An antibody Fv against necrosis-inducing secreted protein 1

The surface this antibody covers on necrosis-inducing secreted protein 1, from Colletotrichum higginsianum, is a set of beta strands and their adjoining loops, where glutamates and threonines lie among aliphatic and aromatic side chains. All the structures and binding outcomes here come from prediction, and none has been measured.

The target sequence is: RIYGIAFPETVKAGDEVEAVITTENYIQAVQDIAIAFGIATEASAYPETLGNALGSFYLGPEESNTLENITETVTIPAGLAPGQYVVAAGLYSLYGASSSPTLSHYNVTVTVGNVTSETYVGSQR

The starting Fv is: VH: QVQLQESGPGLVKPSETLSLTCTVSGFDLKYFSVHWVRQAPGKGLEWLGVIWGEDDAIYNTPFTSRLTISVDTSKNQFSLKLSSVTAADTAVYYCARRKKSYFDHWGQGTLVTVSS VL: EIVLTQSPDFQSVTPKEKVTITCRASQSVSSSVHWYQQKPDQSPKLLIKHNSTLASGIPSRFSGSGSGTDFTLTINSLEAEDAATYYCQQSYGDIITFGQGTKLEIK

Predicted starting complex, target first:
């Protein structure tokens, strides 16, 4: 199942960035439907929103119950001022034999700066 | 700039162990995985296996008894060991990064010849 | 193990012609098929992902179609630079497999 996200610790405004969707083994089968990413300042990172849209991605059967992490490409808005931001994701999934509809929210703090780093930071579990 | 580069000996004697290293840059091995694929001269591509995390590995069925794949994230390195080699193991060996379900970046490959 | 069988193994083709390469899976793989181009002494290059989506920088003369067990790569107007070997790959199972390859040469 999906349990979080990861992003480069530092991102440059305007860069294409590989967003990581972290996965783990899980007892129940999961149908992951779609995930959307957003970015906001720390001050505007409200619990049930994602901020400004970075992208949204269908997952479906091929991207459900994977053993390896999933990668999606997003572009960091070119006009972001340097500083601390929260990248957030909203995930819609159907759990188990009953297809129980489930919303999940993940976030990670990143720095907008001069370069997109190779080192990633992950969301808390 | 995602980069992968294979390295190892060009020649290995039959019955010995083939050892290869893939050195990577431009992505974080904590979150991305690298696979091993080989290609015998004039032949097609053959997937060997993958490791993610420290201990979670899948090997292609013919190799489960001979193949070990390991990762050292502090060195940005993937490693492959194939024991008891024969001439049939002569191939170009690639490391390739998986994105979703396909391989988006490949190393340039290294030829390993098994010969006495 | 999911076996992918390509057809033909080899084809000699004239520029500007339409070329069709097939990939047949031994069991259903949904749409989990990808296509690669490999020129001599080069690494494979991704052409098509998820059956029908072009990879970045790939010309629109390439297309993919099919589902389940039968998949097709089409080059709609062949160019000389398309002389290469083409491989299909499935990712439906835990064990990744490739087709045996289809070599295209220019007449």
């Amino acid at each position: 199942r999906i349990y979080g996200i990861a992003f480069p610790e530092t991102v440059k405004a305007g860069d294409e960035v590989e967003a990581v969707i972290t996965t783990e083994n899980y007892i129940q089968a999961v149908q992951d439907i779609a995930i959307a990413f957003g970015i906001a300042t720390e001050a505007s990172a409200y619990p049930e929103t994602l901020g400004n849209a970075l992208g949204s991605f269908y997952l479906g059967p091929e991207e459900s119950n994977t053993l390896e992490n999933i990668t999606e490409t997003v572009t960091i808005p070119a006009g972001l001022a340097p500083g601390q931001y929260v990248v957030a994701a909203g995930l819609y999934s159907l759990y188990g034999a009953s297809s129980s509809p489930t919303l999940s929210h993940y976030n990670v703090t990143v720095t907008v700066g001069n370069v997109t780093s190779e080192t990633y930071v992950g969301s808390q579990r | 700039q995602v980069q992968l580069q294979e390295s190892g000996p060009g020649l290995v004697k039959p019955s010995e162990t083939l050892s290869l290293t893939c050195t990577v840059s431009g992505f974080d091995l904590k979150y991305f995985s690298v696979h091993w694929v080989r290609q015998a001269p004039g032949k097609g591509l053959e997937w060997l296996g993958v490791i993610w995390g420290e201990d979670d590995a899948i090997y292609n069925t013919p190799f489960t008894s001979r193949l070990t794949i390991s990762v050292d994230t502090s060195k940005n390195q993937f490693s492959l060991k194939l024991s008891s080699v024969t001439a049939a193991d002569t191939a170009v060996y690639y490391c390739a990064r998986r994105k979703k379900s396909y391989f988006d970046h490949w190393g340039q490959g290294t030829l390993v010849t098994v010969s006495s | 193990e999911i076996v992918l069988t390509q057809s033909p193994d080899f084809q000699s083709v004239t520029p500007k012609e339409k070329v069709t390469i097939t990939c047949r899976a031994s069991q259903s793989v949904s749409s989990s098929v990808h296509w690669y181009q490999q020129k001599p002494d080069q690494s494979p290059k991704l052409l098509i992902k998820h059956n029908s989506t072009l990879a970045s920088g790939i010309p629109s003369r390439f297309s993919g179609s099919g589902s389940g067990t039968d998949f097709t790569l089409t080059i709609n107007s062949l160019e000389a630079e398309d002389a290469a070997t083409y491989y299909c790959q499935q990712s439906y199972g835990d064990i990744i497999t490739f087709g045996q390859g289809t070599k295209l040469e220019i007449k």

Antibody residues carry HC or LC for the heavy or light chain, and residues without a prefix belong to the target. Numbering runs sequentially along each chain, without an antibody numbering scheme.

In the starting model, HC Y31 and HC F32 of CDR-H1 cover a patch around V20 and Y120, and HC W52 of CDR-H2 rests on L67. CDR-H3 makes salt bridges, from HC R97 and HC K99 to E18, from HC R98 to E68 and from HC K100 to E72. The light chain meets the target at E62.

We begin with LC S32K in CDR-L1, and predicted affinity probably falls. The serine hydrogen bonds to E62, whereas the lysine lies against that residue, bonds to its backbone and forms a salt bridge with E63. This looks attractive locally, but HC W52 loses its hydrogen bond to the L67 backbone, which may offset the gain. The starting design stays.

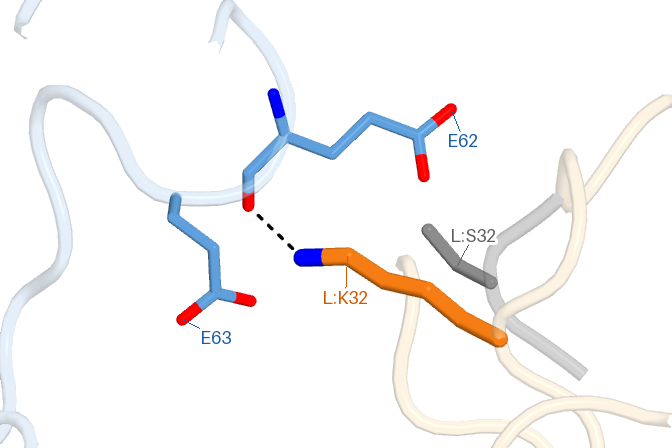
LC S32K beside E62 and E63, with the old side chain in gray, the new one in orange and target residues in blue. In every panel, a dashed line is a polar contact in that particular model; the text counts only contacts that most of the models share.

Combining HC W52Y/K100R with LC D94H leaves predicted affinity about the same. The tyrosine reaches E68, and the arginine pairs with E63 as well as E72, while the histidine in CDR-L3 finds no lasting partner. Hydrogen bonds from HC G26 to E118 and from HC H35 to E68 disappear, so gains and losses may cancel. None of these mutations is kept.

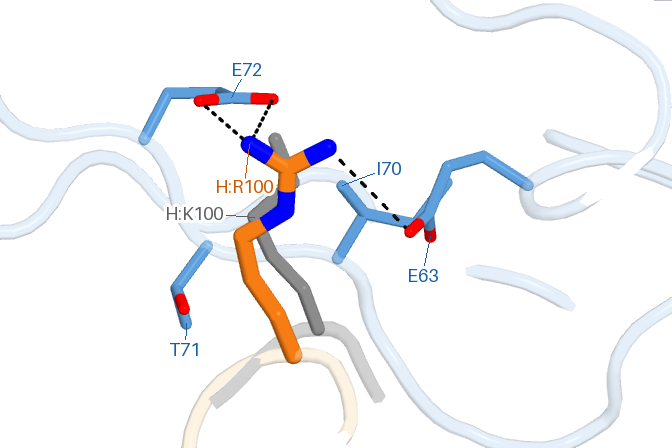
HC K100R with E63, I70, T71 and E72.

HC R98T with LC D94N is predicted to diminish binding. Threonine still touches E68 and hydrogen bonds to it, but cannot supply the arginine's salt bridge. The asparagine settles more closely against L67 than the aspartate does, while LC S32 loses a hydrogen bond to E62. The missing charge is a plausible cause, though the mutations are not separated here.

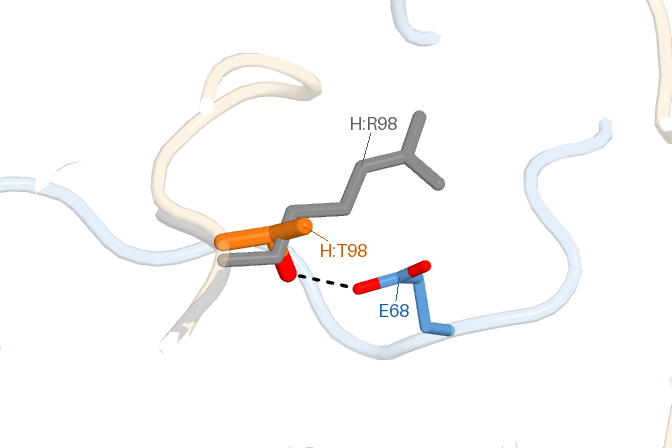
HC R98T next to E68.

With HC D28Y/Y31N/K100S, predicted affinity falls steeply. The original residues hold Y120 and its backbone, cover A6, V20 and T22, and pair with E72, so both CDR-H1 and CDR-H3 are disturbed at once. The mutant cannot be placed reliably on the target, and we can neither describe its contacts nor divide the blame.

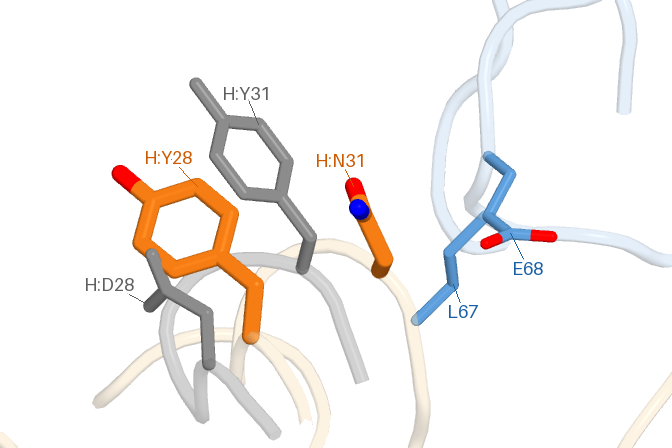
HC Y31N and HC D28Y with L67 and E68, the old binder superimposed on the new pose.

The mutant HC S33K/S101Y with LC S31H is predicted to diminish binding greatly. Of the serines replaced, HC S33 hydrogen bonds to E68, while HC S101 and LC S31 only graze E63 and E62, respectively. The larger side chains may crowd the interface, but the modelled complex is too uncertain to show whether they do.

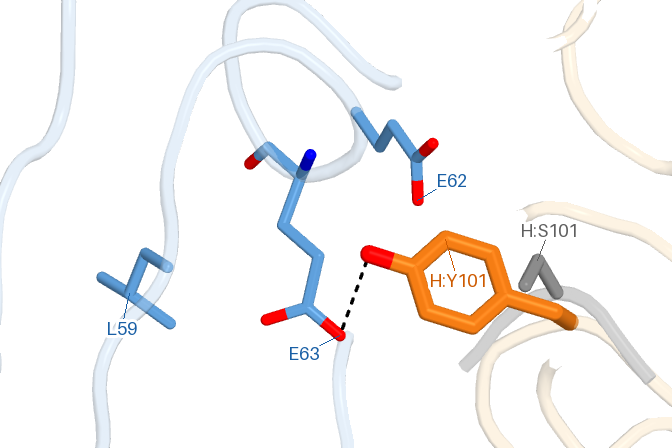
HC S101Y with L59, E62 and E63.

When HC W52Y is made alone, predicted affinity rises slightly. Tryptophan lies on L67 and bonds to its backbone. Tyrosine gives up that bond, but spreads its contact over L67 and E68 and hydrogen bonds to the glutamate. A ring tipped with a hydroxyl seems to suit a spot where a hydrophobic side chain adjoins a carboxylate. This becomes the best design so far, and the next mutant is built on it.

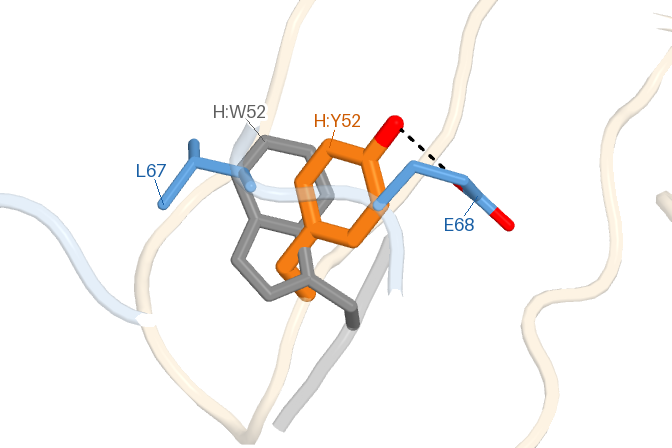
HC W52Y beside L67 and E68.

Adding HC R98I/K100R and LC S32Y makes little difference to predicted affinity. Isoleucine stays against E68 without the salt bridge, and the new arginine pairs with E72 as the lysine does. The light-chain tyrosine lies on E62 and hydrogen bonds to its backbone and to E63. These contacts may compensate for the charge lost at HC 98, but the set is not carried forward.

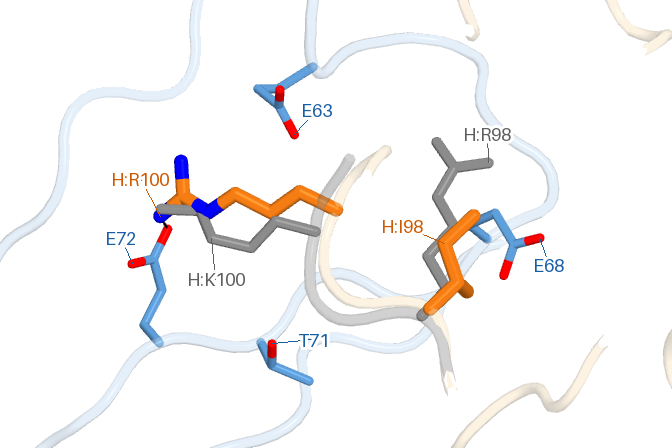
HC K100R and HC R98I with E63, E68, T71 and E72.

With HC R98N and LC S30N, predicted affinity falls. The heavy-chain asparagine touches E68 but has no charge to pair with it, and the light-chain asparagine keeps a hydrogen bond to E62 while adding some packing. Meanwhile HC K100 switches from E72 to E63, and HC F32 leaves T71. The lost salt bridge to E68 may go uncompensated this time.

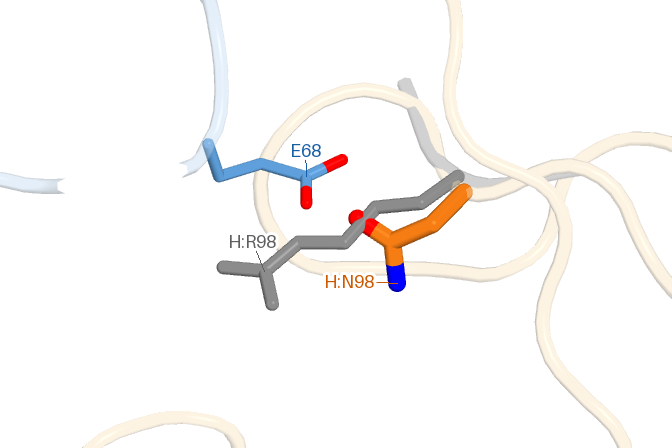
HC R98N next to E68.

For HC G53K/K99H with LC S32Y, predicted binding is essentially unchanged. At HC 99, histidine trades the lysine's salt bridge to E18 and hydrogen bond to T73 for hydrogen bonds to E18 and T71. At HC 53, where glycine has no regular partner, the lysine ends up near R125, another positive charge. The tyrosine replaces a hydrogen bond to E62 with packing. The best design so far stands.

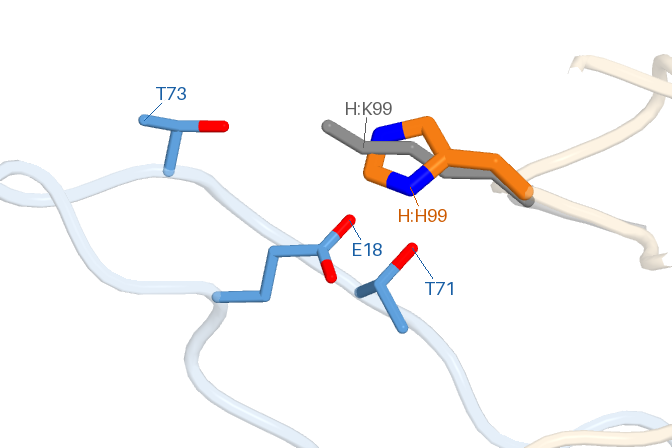
HC K99H with E18, T71 and T73.

HC G26R/Y31L together with LC S32Y is predicted to diminish binding. Leucine keeps A6, V20 and Y120 but misses T22, and nearby HC D28 lets go of Y120 while HC F32 comes off E18. The arginine only brushes E118, and the light-chain tyrosine hydrogen bonds to E62 as serine does. A loosening of CDR-H1 is the likeliest reading.

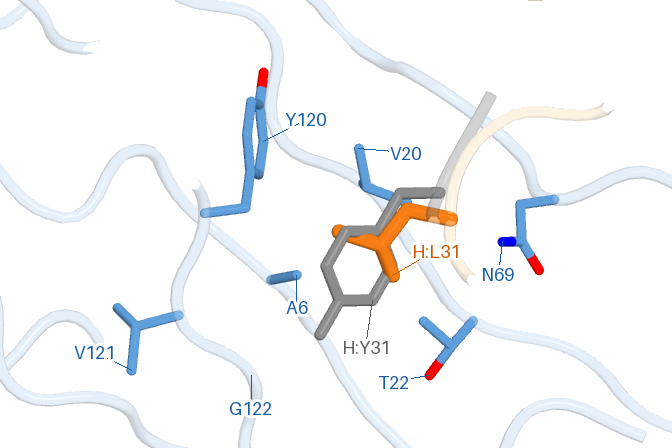
HC Y31L among A6, V20, T22, N69 and Y120.

On its own, HC K99H leaves predicted affinity roughly level. The histidine again hydrogen bonds to E18 and T71, in place of the lysine's salt bridge to E18 and bond to T73. HC R98 also loses its salt bridge with E68, so that contact alone does not decide the outcome. The lysine is retained.

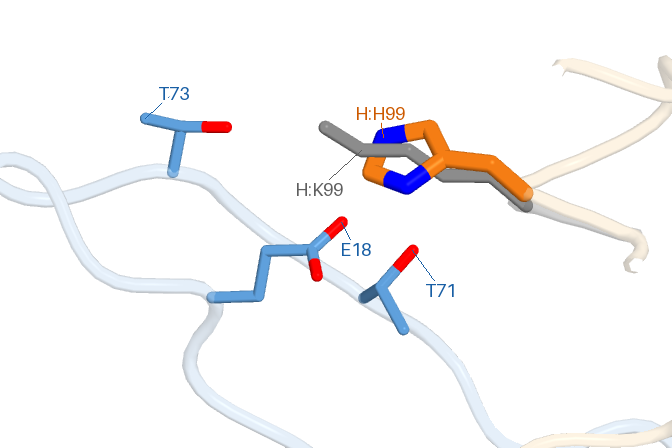
HC K99H beside E18, T71 and T73.

HC R97N/R98Y brings a large fall in predicted affinity. The asparagine loses touch with E18, and the tyrosine merely leans on E68, so neither arginine's salt bridge survives. HC F32 also comes away from E18. Removing neighbouring positive charges that face acidic residues probably costs more than the extra contacts of HC K100 with T71 and E72 can repay.

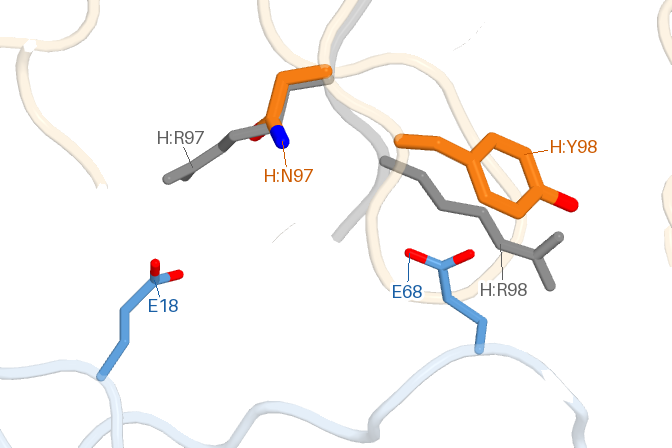
HC R98Y and HC R97N with E18 and E68.

HC Y31I/R97K is predicted to diminish binding slightly. Isoleucine holds V20, Y120 and the main-chain hydrogen bond to N69, but no longer covers A6 or T22. The lysine, though still positive, fails to maintain the arginine's link to E18, perhaps for want of reach. New contacts from HC I58 to L67 and from HC S101 to E62 may soften the loss.

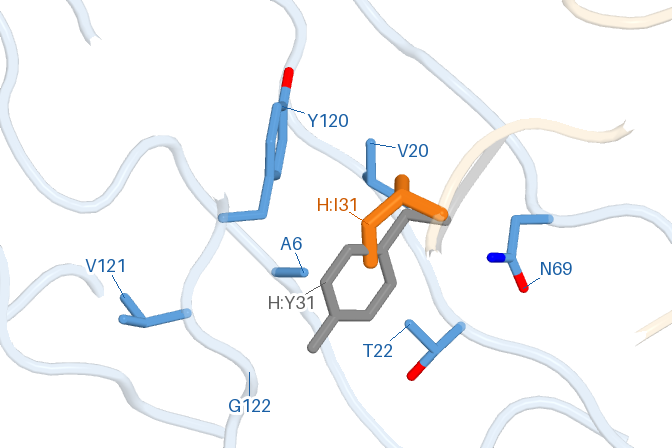
HC Y31I among A6, V20, T22, N69 and Y120.

In the mutant carrying HC Y31F/Y52D and LC S32Y, predicted affinity falls. Phenylalanine preserves the contacts at HC 31 and adds G122, and the light-chain tyrosine rests on E62. The aspartate at HC 52, however, only skims N25 and L67 and gives up the hold on E68. I suspect this mutation most, since it removes a ring and brings negative charge to an acidic surface, but it is not tested alone.

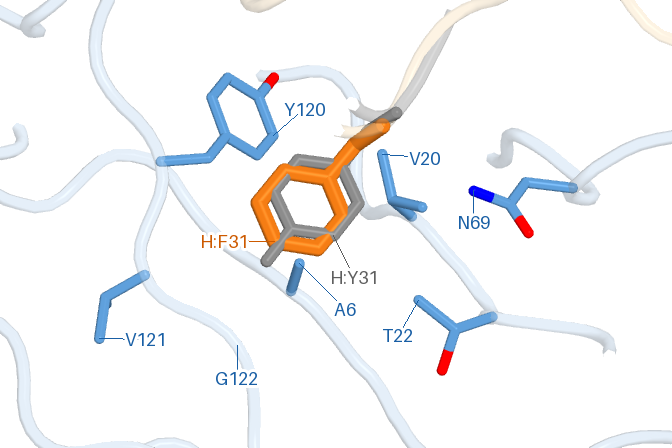
HC Y31F among A6, V20, T22, Y120 and G122.

With HC S33A/K100R, predicted affinity holds about steady. Alanine loses the serine's hydrogen bond to E68, while arginine keeps the salt bridge to E72, lies against T71 and E72 and bonds to the Y58 backbone. These effects may balance, and the mutant is not adopted.

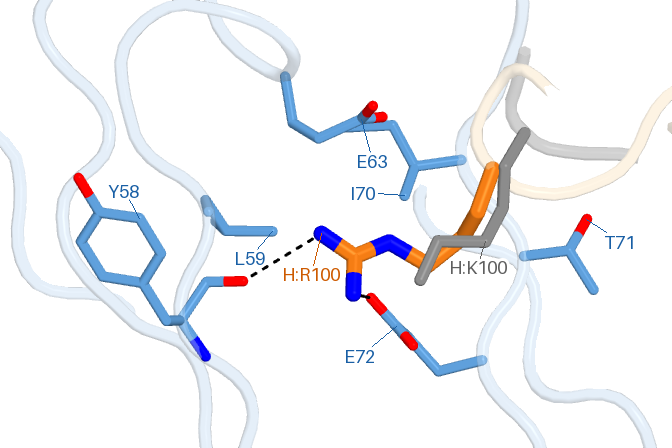
HC K100R with Y58, L59, E63, I70, T71 and E72.

HC K100R/S101K with LC S32Y is predicted to boost binding. The arginine bridges to both E63 and E72, where lysine pairs with E72 alone. At HC 101, a serine with no stable contact becomes a lysine hovering at the edge of E62, E63, T66 and E68, and the tyrosine lies against E62 in place of a hydrogen bond. Extra positive charge among these glutamates plausibly helps, although the gain belongs to the set. All three join HC W52Y in the best design so far.

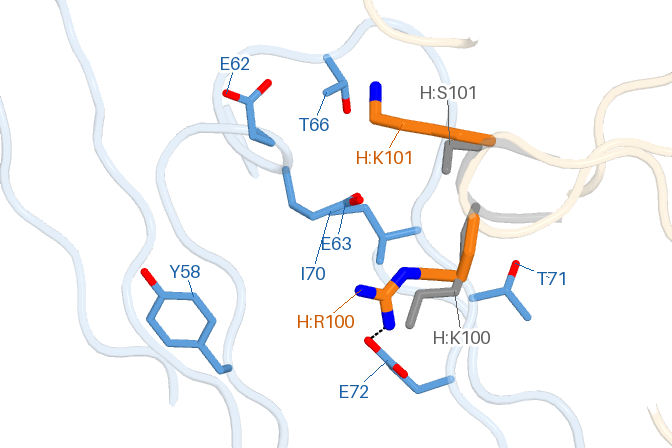
HC K100R and HC S101K with Y58, E62, E63, T66 and E72.

On this background, HC K99H makes predicted affinity fall. The histidine hydrogen bonds to E18 and T71 as before, and the lysine's salt bridge to E18 is gone. Now, however, neighbouring HC R100 turns toward T71 and T73 and abandons its salt bridges with E63 and E72. That shift may explain why a previously neutral mutation is costly here, and the mutant is dropped.

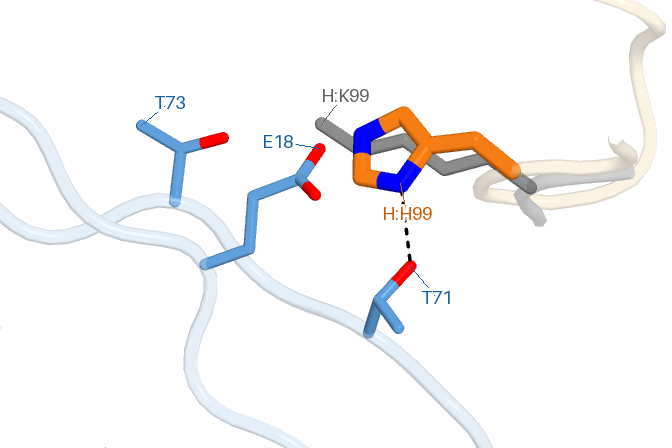
HC K99H with E18, T71 and T73.

With HC G53K/K99H, predicted affinity rises. Unlike glycine, the lysine at HC 53 engages the target, hydrogen bonding to N69 and the T23 backbone. The histidine sits on T71 and E72, away from E18, and bonds to T71, while HC R100 keeps its salt bridges and reaches the Y58 backbone. Only HC G53K distinguishes this mutant from the preceding one, so it earns the credit in this setting. Earlier, with the lysine lying near R125, the same pair came with no gain, which suggests that the surrounding residues matter. Both mutations are kept.

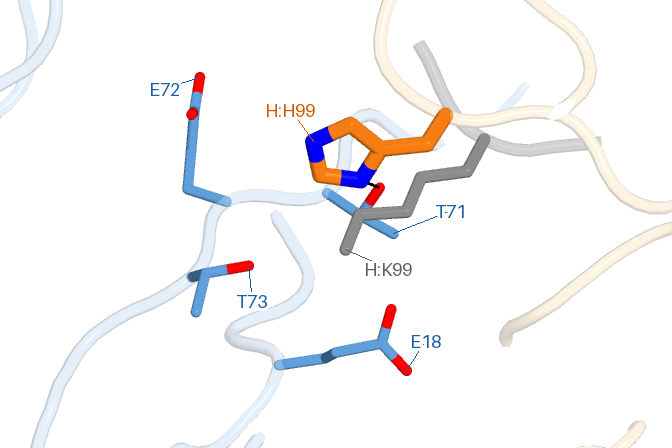
HC K99H with E18, T71, E72 and T73.

The best design overall carries HC W52Y/G53K/K99H/K100R/S101K and LC S32Y, and its predicted affinity is far above that of the start. Its sequence is: VH: QVQLQESGPGLVKPSETLSLTCTVSGFDLKYFSVHWVRQAPGKGLEWLGVIYKEDDAIYNTPFTSRLTISVDTSKNQFSLKLSSVTAADTAVYYCARRHRKYFDHWGQGTLVTVSS VL: EIVLTQSPDFQSVTPKEKVTITCRASQSVSSYVHWYQQKPDQSPKLLIKHNSTLASGIPSRFSGSGSGTDFTLTINSLEAEDAATYYCQQSYGDIITFGQGTKLEIK

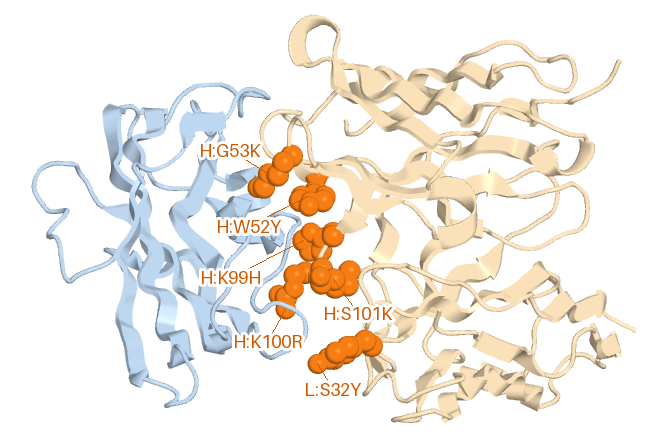
The whole final complex, with the target in pale blue, the binder in pale orange and side chains that differ from the start as orange spheres.

The predictions favor a binder that combines aromatic anchors with a positively charged CDR-H3. Rings at HC 31 and HC 32 cover the patch around V20 and Y120, and tyrosine at HC 52 spans L67 and E68. Arginines at HC 97, HC 98 and HC 100 meet E18, E68 and the E63 and E72 pair, respectively, while lysine at HC 101 and tyrosine at LC 32 lie against E62. Histidine at HC 99 suits this CDR-H3 when accompanied by lysine at HC 53, which reaches T23 and N69. Judging mostly from combined mutations, the predictions argue against removing the rings at HC 31 or HC 52, neutralizing HC R97 and HC R98 without compensation, and replacing several small interface residues with bulky ones at once.